The surface that this binder covered was a mostly helical patch on a DUF6794 domain-containing protein from Methylococcaceae, where alanines, leucines and a tryptophan lay among charged and polar side chains.

The target sequence: MKTQGLAPQLAGLQPPTTVSAAVEQLCLILSDADKLALAAKSEDQLVDYHLSLGLAIRNAWLYTPENQLLQDCGVRHPDDASAVIIHALWKNL

The starting minibinder, 89 residues long: MERRKRRIARRYLRKFVDELMAFFQEYSEGLNERERRRLIDLVLDAVVRFRRYAERLLEQGLDEEELEERISEFMKELIDELKRRIENQ

Folding the sequences together gives this model.
């Protein structure tokens, strides 16, 4: 998945406060090709997105104090939260 | 080994996606936004169904030859179904 330019697109949106909202916004922003590539991944391949899609998600939405999206993910670290969001997106496709 | 079988399933899924991308490129030319969205939804559905089927097969403990045969057969069935659904728009 090519994520160049994705972080600015995500940063231009109102940050979601729930995993459900994050998935919805990602579905609107990701290209058809990117969604197809993600849909084709097995669950154990989702870690491949950690430094691409995951990085964009973290930088745009997860590095703020008292982060509501992080809290909704139910984890303590943005690294784990982006994994939760990517997994939820993958399940929704 | 389950690792080899996973590589087989991934190879076929990649092949399936490549064929569907080619199919999408051919049929999307000249479509309006609504028609294009419907086409991509059908393609996404097919990819998800193929992936889920492959995951179910990996749980069954089939040997590599049987796995490949079942996956190949399902791929053909999904492509045929996709073509029918598009023709019935």
């Amino acid at each position: 998945m090519k994520t160049q330019g994705l972080a600015p697109q995500l940063a231009g949106l109102q940050p979601p406060t729930t995993v459900s909202a994050a998935v919805e916004q990602l579905c609107l922003i990701l290209s058809d090709a990117d969604k197809l590539a993600l849909a084709a991944k097995s669950e154990d391949q989702l870690v491949d997105y950690h430094l691409s899609l995951g990085l964009a998600i973290r930088n745009a939405w997860l590095y703020t104090p008292e982060n509501q999206l992080l809290q909704d993910c139910g984890v303590r670290h943005p690294d784990d939260a982006s994994a939760v969001i990517i997994h939820a997106l993958w399940k929704n496709l | 080994m389950e690792r080899r079988k996973r590589r087989i399933a991934r190879r076929y899924l990649r092949k399936f996606v490549d064929e569907l991308m080619a199919f999408f490129q051919e049929y999307s030319e000249g479509l309006n936004e609504r028609e294009r969205r419907r086409l991509i939804d059908l393609v996404l559905d097919a990819v998800v169904r193929f992936r889920r089927y492959a995951e179910r097969l990996l749980e069954q403990g089939l040997d590599e030859e049987e796995l490949e045969e079942r996956i190949s057969e399902f791929m053909k069935e999904l492509i045929d179904e996709l073509k029918r659904r598009i023709e019935n728009q």

Every structure and every effect on binding described here was computed, and none was measured. Each round mutated the parent, meaning the best binder design up to that point.

## Round 1: R10L, L44E, R51E, E55K

R10L, L44E, R51E and E55K were assessed together, and the predicted verdict was a loss. In the parent, Arg10 on helix 1 formed a salt bridge with target Asp44 and rested against target Gln45. On binder helix 2, Leu44 lay against target Lys35 and Leu36, Arg51 hydrogen-bonded to the backbone of target Ala39 and leaned on target Trp90, and Glu55 only grazed the surface. The variant could not be placed reliably. Losing either arginine or the leucine could have hurt, but their effects could not be separated.

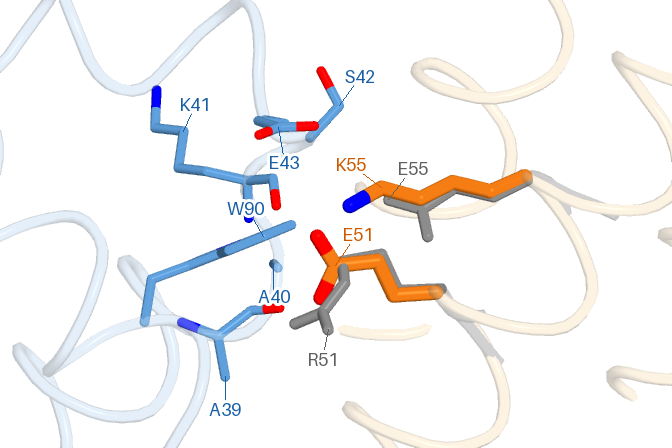
R51E and E55K are overlaid on the parent's pose, with old side chains in gray, new ones in orange, and target residues including Ala39, Glu43 and Trp90 in blue. These views use one predicted model apiece and draw its polar contacts as dashes; some don't hold up in repeat predictions, and the text doesn't count them.

## Round 2: L44S

L44S probably left the binder holding the target less tightly, according to the prediction. Binder Leu44 had offered a nonpolar surface to target Lys35 and Leu36; lysine can welcome such a neighbour because its charge sits at the end of a long hydrocarbon stem. Serine is short and polar and presumably could not fill that role, although no dependable pose emerged to show it.

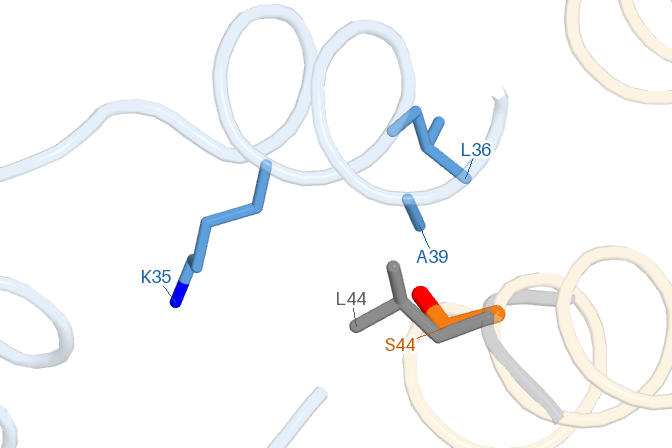
L44S is superimposed on the parent's pose beside target Lys35, Leu36 and Ala39.

## Round 3: R10L, I40R, R51Y, E55Y

Under R10L, I40R, R51Y and E55Y, the modelled interface became weaker. The binder again gave up Arg10 and Arg51, while its Ile40, which had sat against target Asp32 and Leu36, became long and charged. An arginine might in principle pair with that aspartate, and tyrosines might lie against target Trp90, but the variant's placement was too uncertain to support either idea or to single out a culprit.

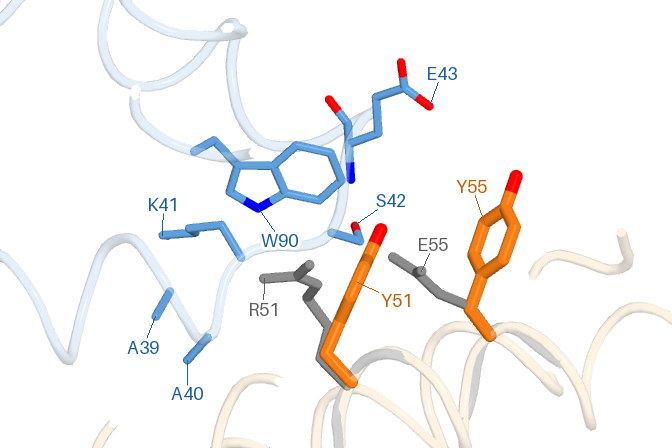
R51Y and E55Y are laid onto the parent's pose near target Ala39, Ser42, Glu43 and Trp90.

## Round 4: L13Y

Here L13Y lowered predicted binding. Leu13, on binder helix 1, had rested on target Ala40. An alanine presents only a methyl group, so its partner can approach closely, and tyrosine's larger, rigid ring may have been hard to accommodate. With no trustworthy pose for the variant, that remained an inference.

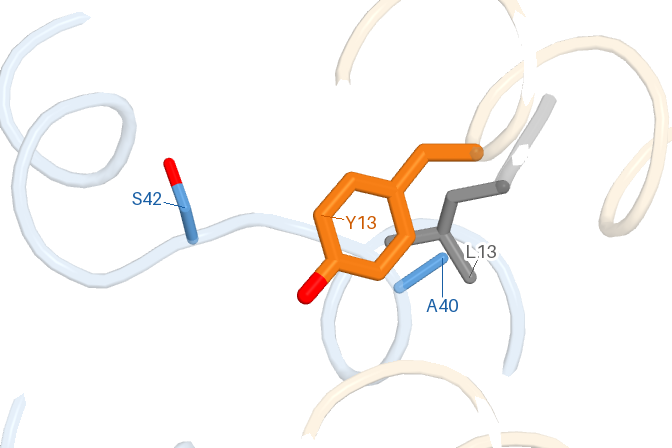
L13Y is shown with target Ala40 and Ser42.

## Round 5: R10L, M21E, R51W, R52Q

R10L, M21E, R51W and R52Q together appeared to impair binding in the model. Besides replacing Arg10 and Arg51, the set put a carboxylate where binder Met21 had covered target Ala33 and Leu36, nonpolar residues that offer a charge nothing in return for lost water. Binder Arg52 had made no lasting contact. The variant found no convincing position on the target, and the blame could not be divided. The starting design remained the parent.

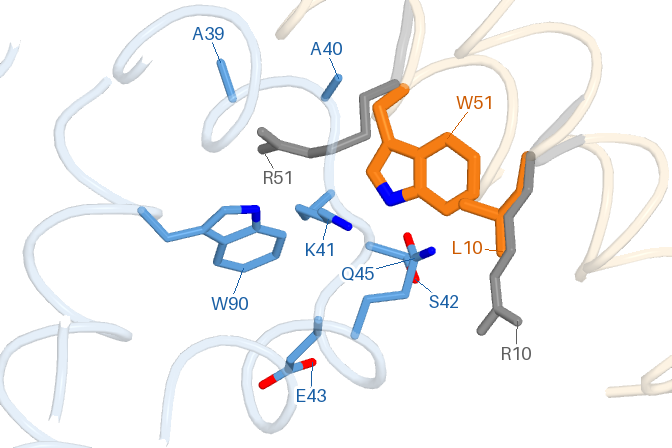
R51W and R10L are overlaid on the parent's pose among target residues including Ala39, Gln45 and Trp90.

## Round 6: I40L

Introduced into this binder, I40L was a large improvement for predicted binding. On binder helix 2, Ile40 had touched target Asp32 and Leu36, whereas the leucine touched only Asp32. Farther along the helix, binder Arg51 gained contact with target Lys41. These small changes did not readily explain so large a gain. Leucine branches farther from the backbone than isoleucine and generally suits helices better, so it may have let the helix settle more comfortably. I40L was carried forward.

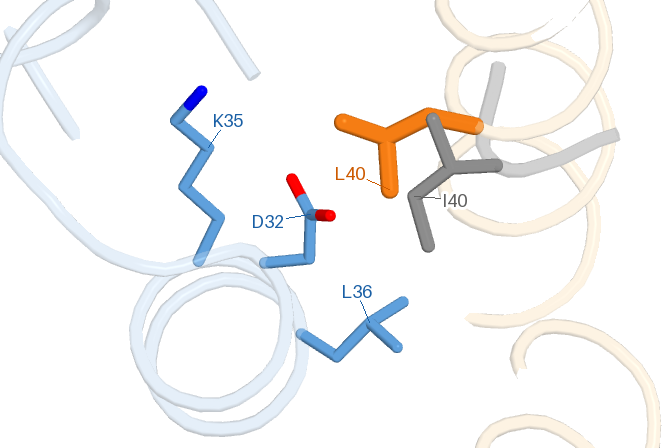
I40L is shown beside target Asp32, Lys35 and Leu36.

## Round 7: V43A

For V43A, the computed verdict was a gain. Val43 on binder helix 2 had pressed against target Leu36, and alanine only brushed it, so the design improved while making less contact at this position. Alanine strongly favors helices, and its small size may also have eased the approach to the target. V43A joined the parent.

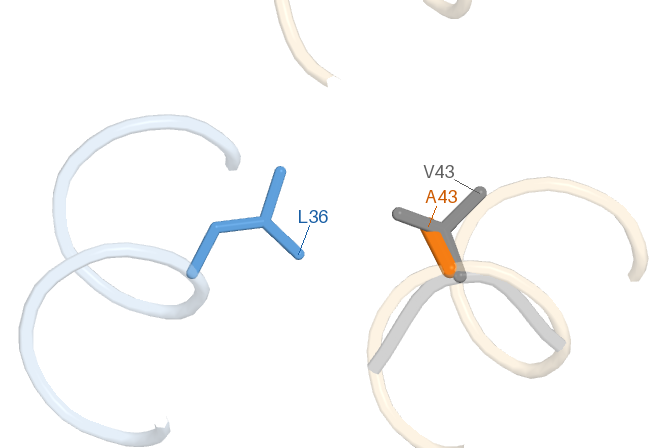
V43A is shown opposite target Leu36.

## Round 8: R10K, L13V, V17I, M21I

R10K, L13V, V17I and M21I were predicted to leave the binder gripping the target far less tightly. All lay on binder helix 1, where Arg10 had paired with target Asp44, Leu13 had met target Ala40, and Val17 and Met21 had both touched target Leu36. The variant had no reliable pose. Each swap looked conservative, yet together they reshaped a whole face and added branching next to the backbone at positions 13 and 21. Preserving charge and hydrophobicity was apparently not enough, and the set was dropped.

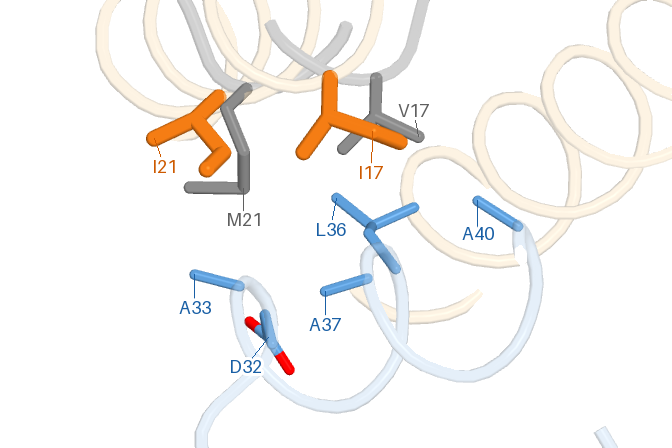
V17I and M21I are shown with target residues including Ala33, Leu36 and Ala37.

## Round 9: K76E

With K76E, the computed interface became neither appreciably stronger nor weaker. Position 76 lay on binder helix 3, and neither lysine nor glutamate engaged the target consistently. The charge reversal was probably too remote to matter, and the parent kept its lysine.

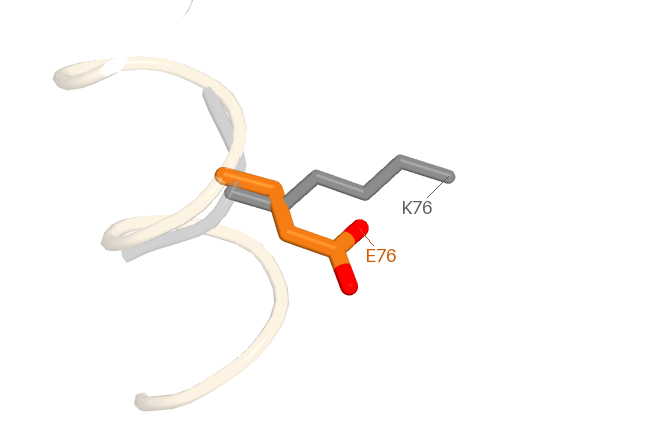
K76E is shown with no target residue near enough to draw.

## Round 10: F24L

F24L raised predicted binding. Phe24 on binder helix 1 had lain against target Asp32. The leucine instead skimmed target Leu36, and binder Met21 picked up contact with target Asp32. A bulky nonpolar ring is an indifferent partner for a carboxylate, and trimming it may have let its neighbours fit better. The mutation was kept.

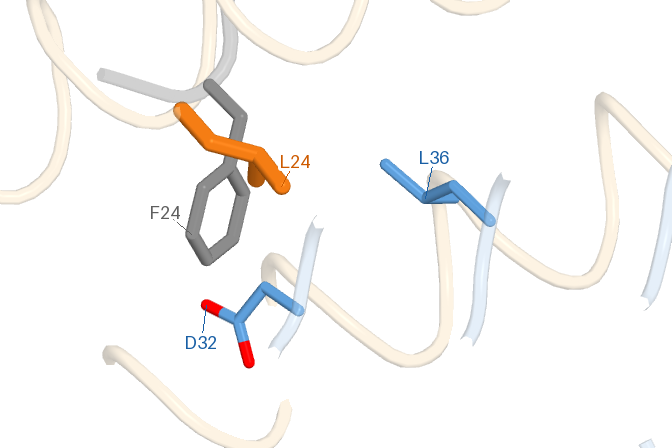
F24L is shown next to target Asp32 and Leu36.

## Round 11: R38E

R38E appeared to have essentially no effect on modelled binding. Although position 38 belonged to binder helix 2, which supplied much of the interface, neither side chain there held a contact with the target. Successive residues point in different directions around a helix, so this one likely faced away. The parent was unchanged.

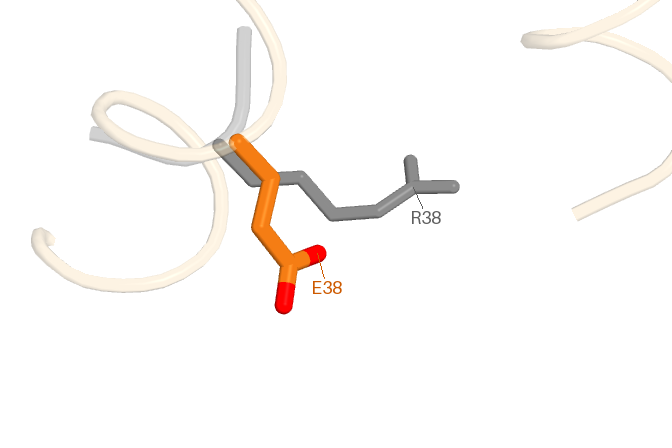
R38E is shown without target residues, none being within drawing range.

## Round 12: R36P

R36P was a setback for predicted binding. Arg36 on binder helix 2 had formed a salt bridge with target Asp32 in the starting design, but by now only just reached it. Proline lost even that touch, although binder Leu44 gained contact with target Leu93. Removing a positive charge near the aspartate may have mattered, and proline, lacking a backbone amide hydrogen, can also disturb a helix. The arginine stayed.

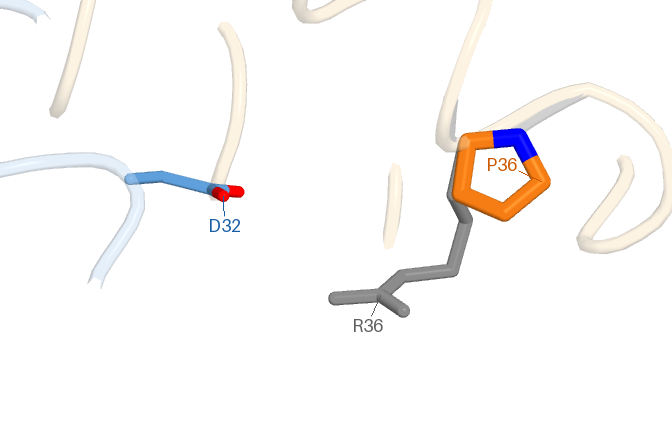
R36P is shown near target Asp32.

## Round 13: R10T, L13I, R36T, L40H

The predicted verdict on R10T, L13I, R36T and L40H was a heavy loss. Binder Thr10 lost the salt bridge to target Asp44 and scarcely reached target Gln45, while binder Thr36 made no sustained contact. Binder Ile13 still met target Ala40, and binder His40 added a hydrogen bond to target Asp32. Elsewhere, binder Val17 and Met21 lost touch with target Leu36 and Asp32, respectively. The new hydrogen bond seemingly could not offset a loosened helix 1, though no mutation's share was isolated.

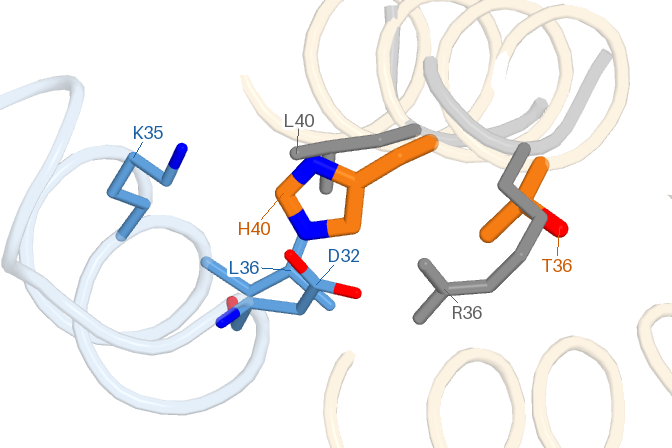
L40H and R36T are shown with target Asp32, Lys35 and Leu36.

## Round 14: L40E

L40E was expected to leave the binder attached much less tightly. Like the leucine before it, binder Glu40 lay against target Asp32, but this now brought negative charges close together. It also formed a salt bridge with target Lys35, and binder Val47 gained contact with target Leu36. Repulsion and the cost of stripping water from a carboxylate probably outweighed those additions, and the parent retained leucine.

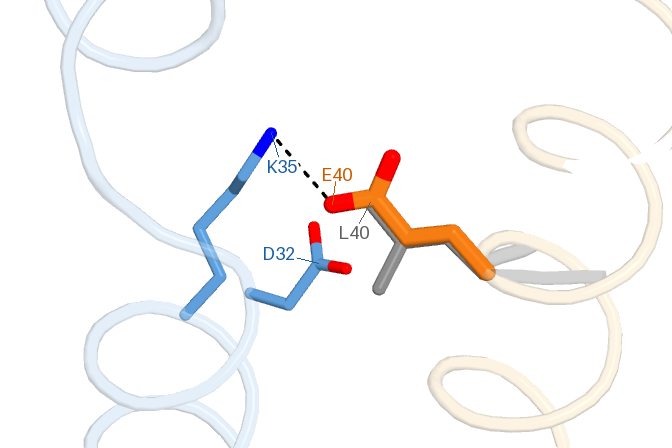
L40E is shown alongside target Asp32 and Lys35.

## Round 15: R51K

Under R51K, the predicted interface became far weaker. Binder Arg51 had hydrogen-bonded to the backbone of target Ala39 and Lys41 while nestling against target Ala40, Lys41 and Trp90. Lysine kept the charge and the backbone bonding but lost the packing, and binder Arg10 also slipped away from target Gln45. This suggested that arginine's broad, flat guanidinium group supplied a fit that lysine's small amine could not. The mutation was discarded.

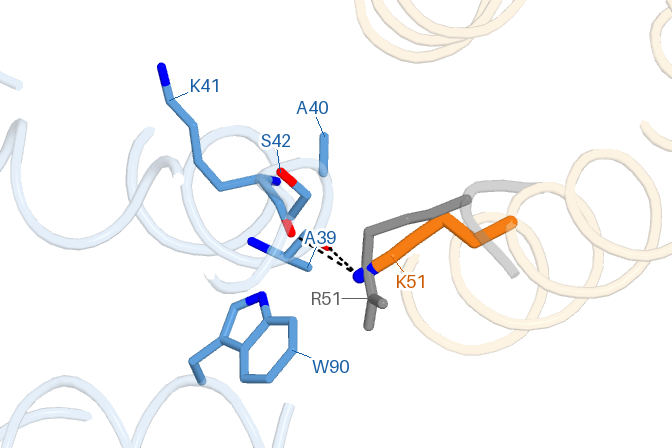
R51K is shown among target residues including Ala39, Ala40, Lys41 and Trp90.

## Round 16: R36L

Here R36L sharply lowered computed binding. Binder Arg36 had made only glancing contact with target Asp32, and the leucine variant could not be positioned with confidence, so the contacts did not account for the size of the loss. Every replacement tried here removed a positive charge and fared worse, hinting at a longer-range attraction to the aspartate.

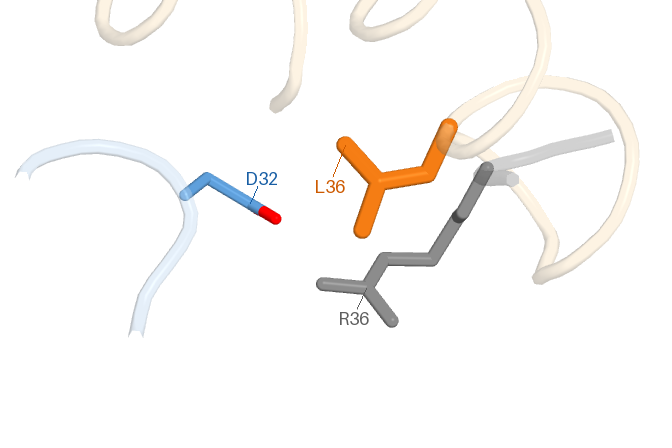
R36L is shown beside target Asp32.

## Round 17: E2S, M21V, Y27E, E69R

E2S, M21V, Y27E and E69R together appeared to improve predicted binding. Binder Met21 had spanned target Asp32, Ala33 and Leu36, whereas the compact valine touched only Ala33. Binder positions 2 in a loop, 27 on helix 1 and 69 on helix 3 had no persistent target contact before or after. M21V was the only change at the interface, but the others could have acted through the fold or its charge distribution, so the cause remained open. All four were kept.

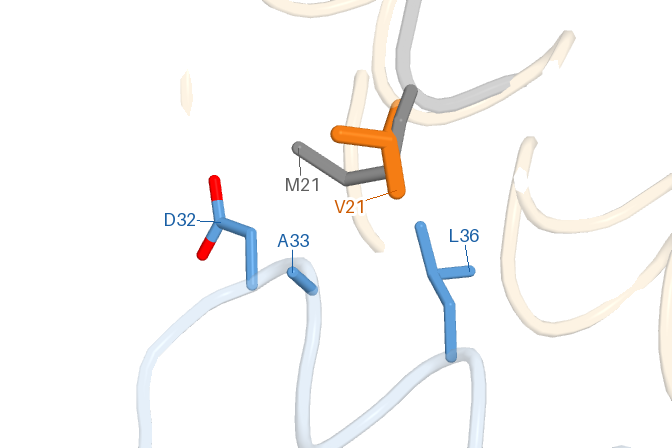
M21V is shown with target Asp32, Ala33 and Leu36.

## The resulting design

The best design overall came from round 17: MSRRKRRIARRYLRKFVDELVAFLQEESEGLNERERRRLLDLALDAVVRFRRYAERLLEQGLDEEELERRISEFMKELIDELKRRIENQ

It carried E2S, M21V, F24L, Y27E, I40L, V43A and E69R. Its predicted binding was far better than that of the starting design, and its interface was modelled with confidence.

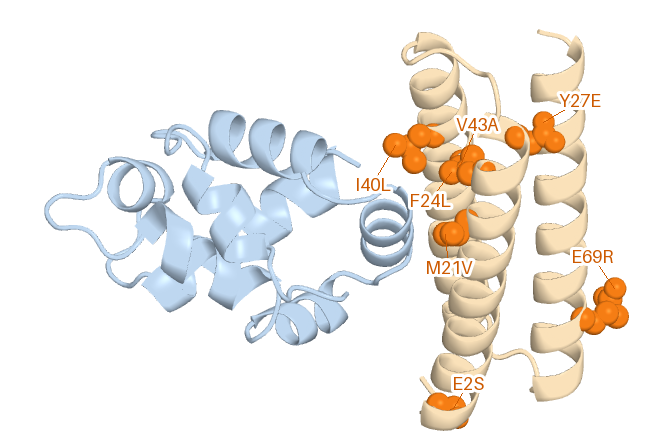
The whole final complex is shown with the target in pale blue, the binder in pale orange, and side chains that differ from the start as orange spheres.

The predictions favored a nonpolar centre of modestly sized side chains. On binder helix 1, Leu13 covered target Ala40, Val17 covered target Leu36 and Ala37, and Val21 met target Ala33. On binder helix 2, Leu40 lay against target Asp32 and Leu36, Leu44 against target Lys35, Leu36 and Leu93, and Val47 against target Ala39 and Ala40. At the margins, smaller residues did better: leucine at binder position 24 and alanine at 43.

They also favored arginines around that centre. The clearest case was binder Arg51, which combined bonds to the target backbone with packing against target Trp90. Binder Arg36 mattered despite its faint contact. Binder Arg10 paired with target Asp44, and every variant without it did worse, though it was never changed alone.

The changes to avoid in the binder, on these predictions, were a bulky ring at 13, a negative charge at 40, a small polar residue at 44, and the loss of those arginines, even to lysine at 51.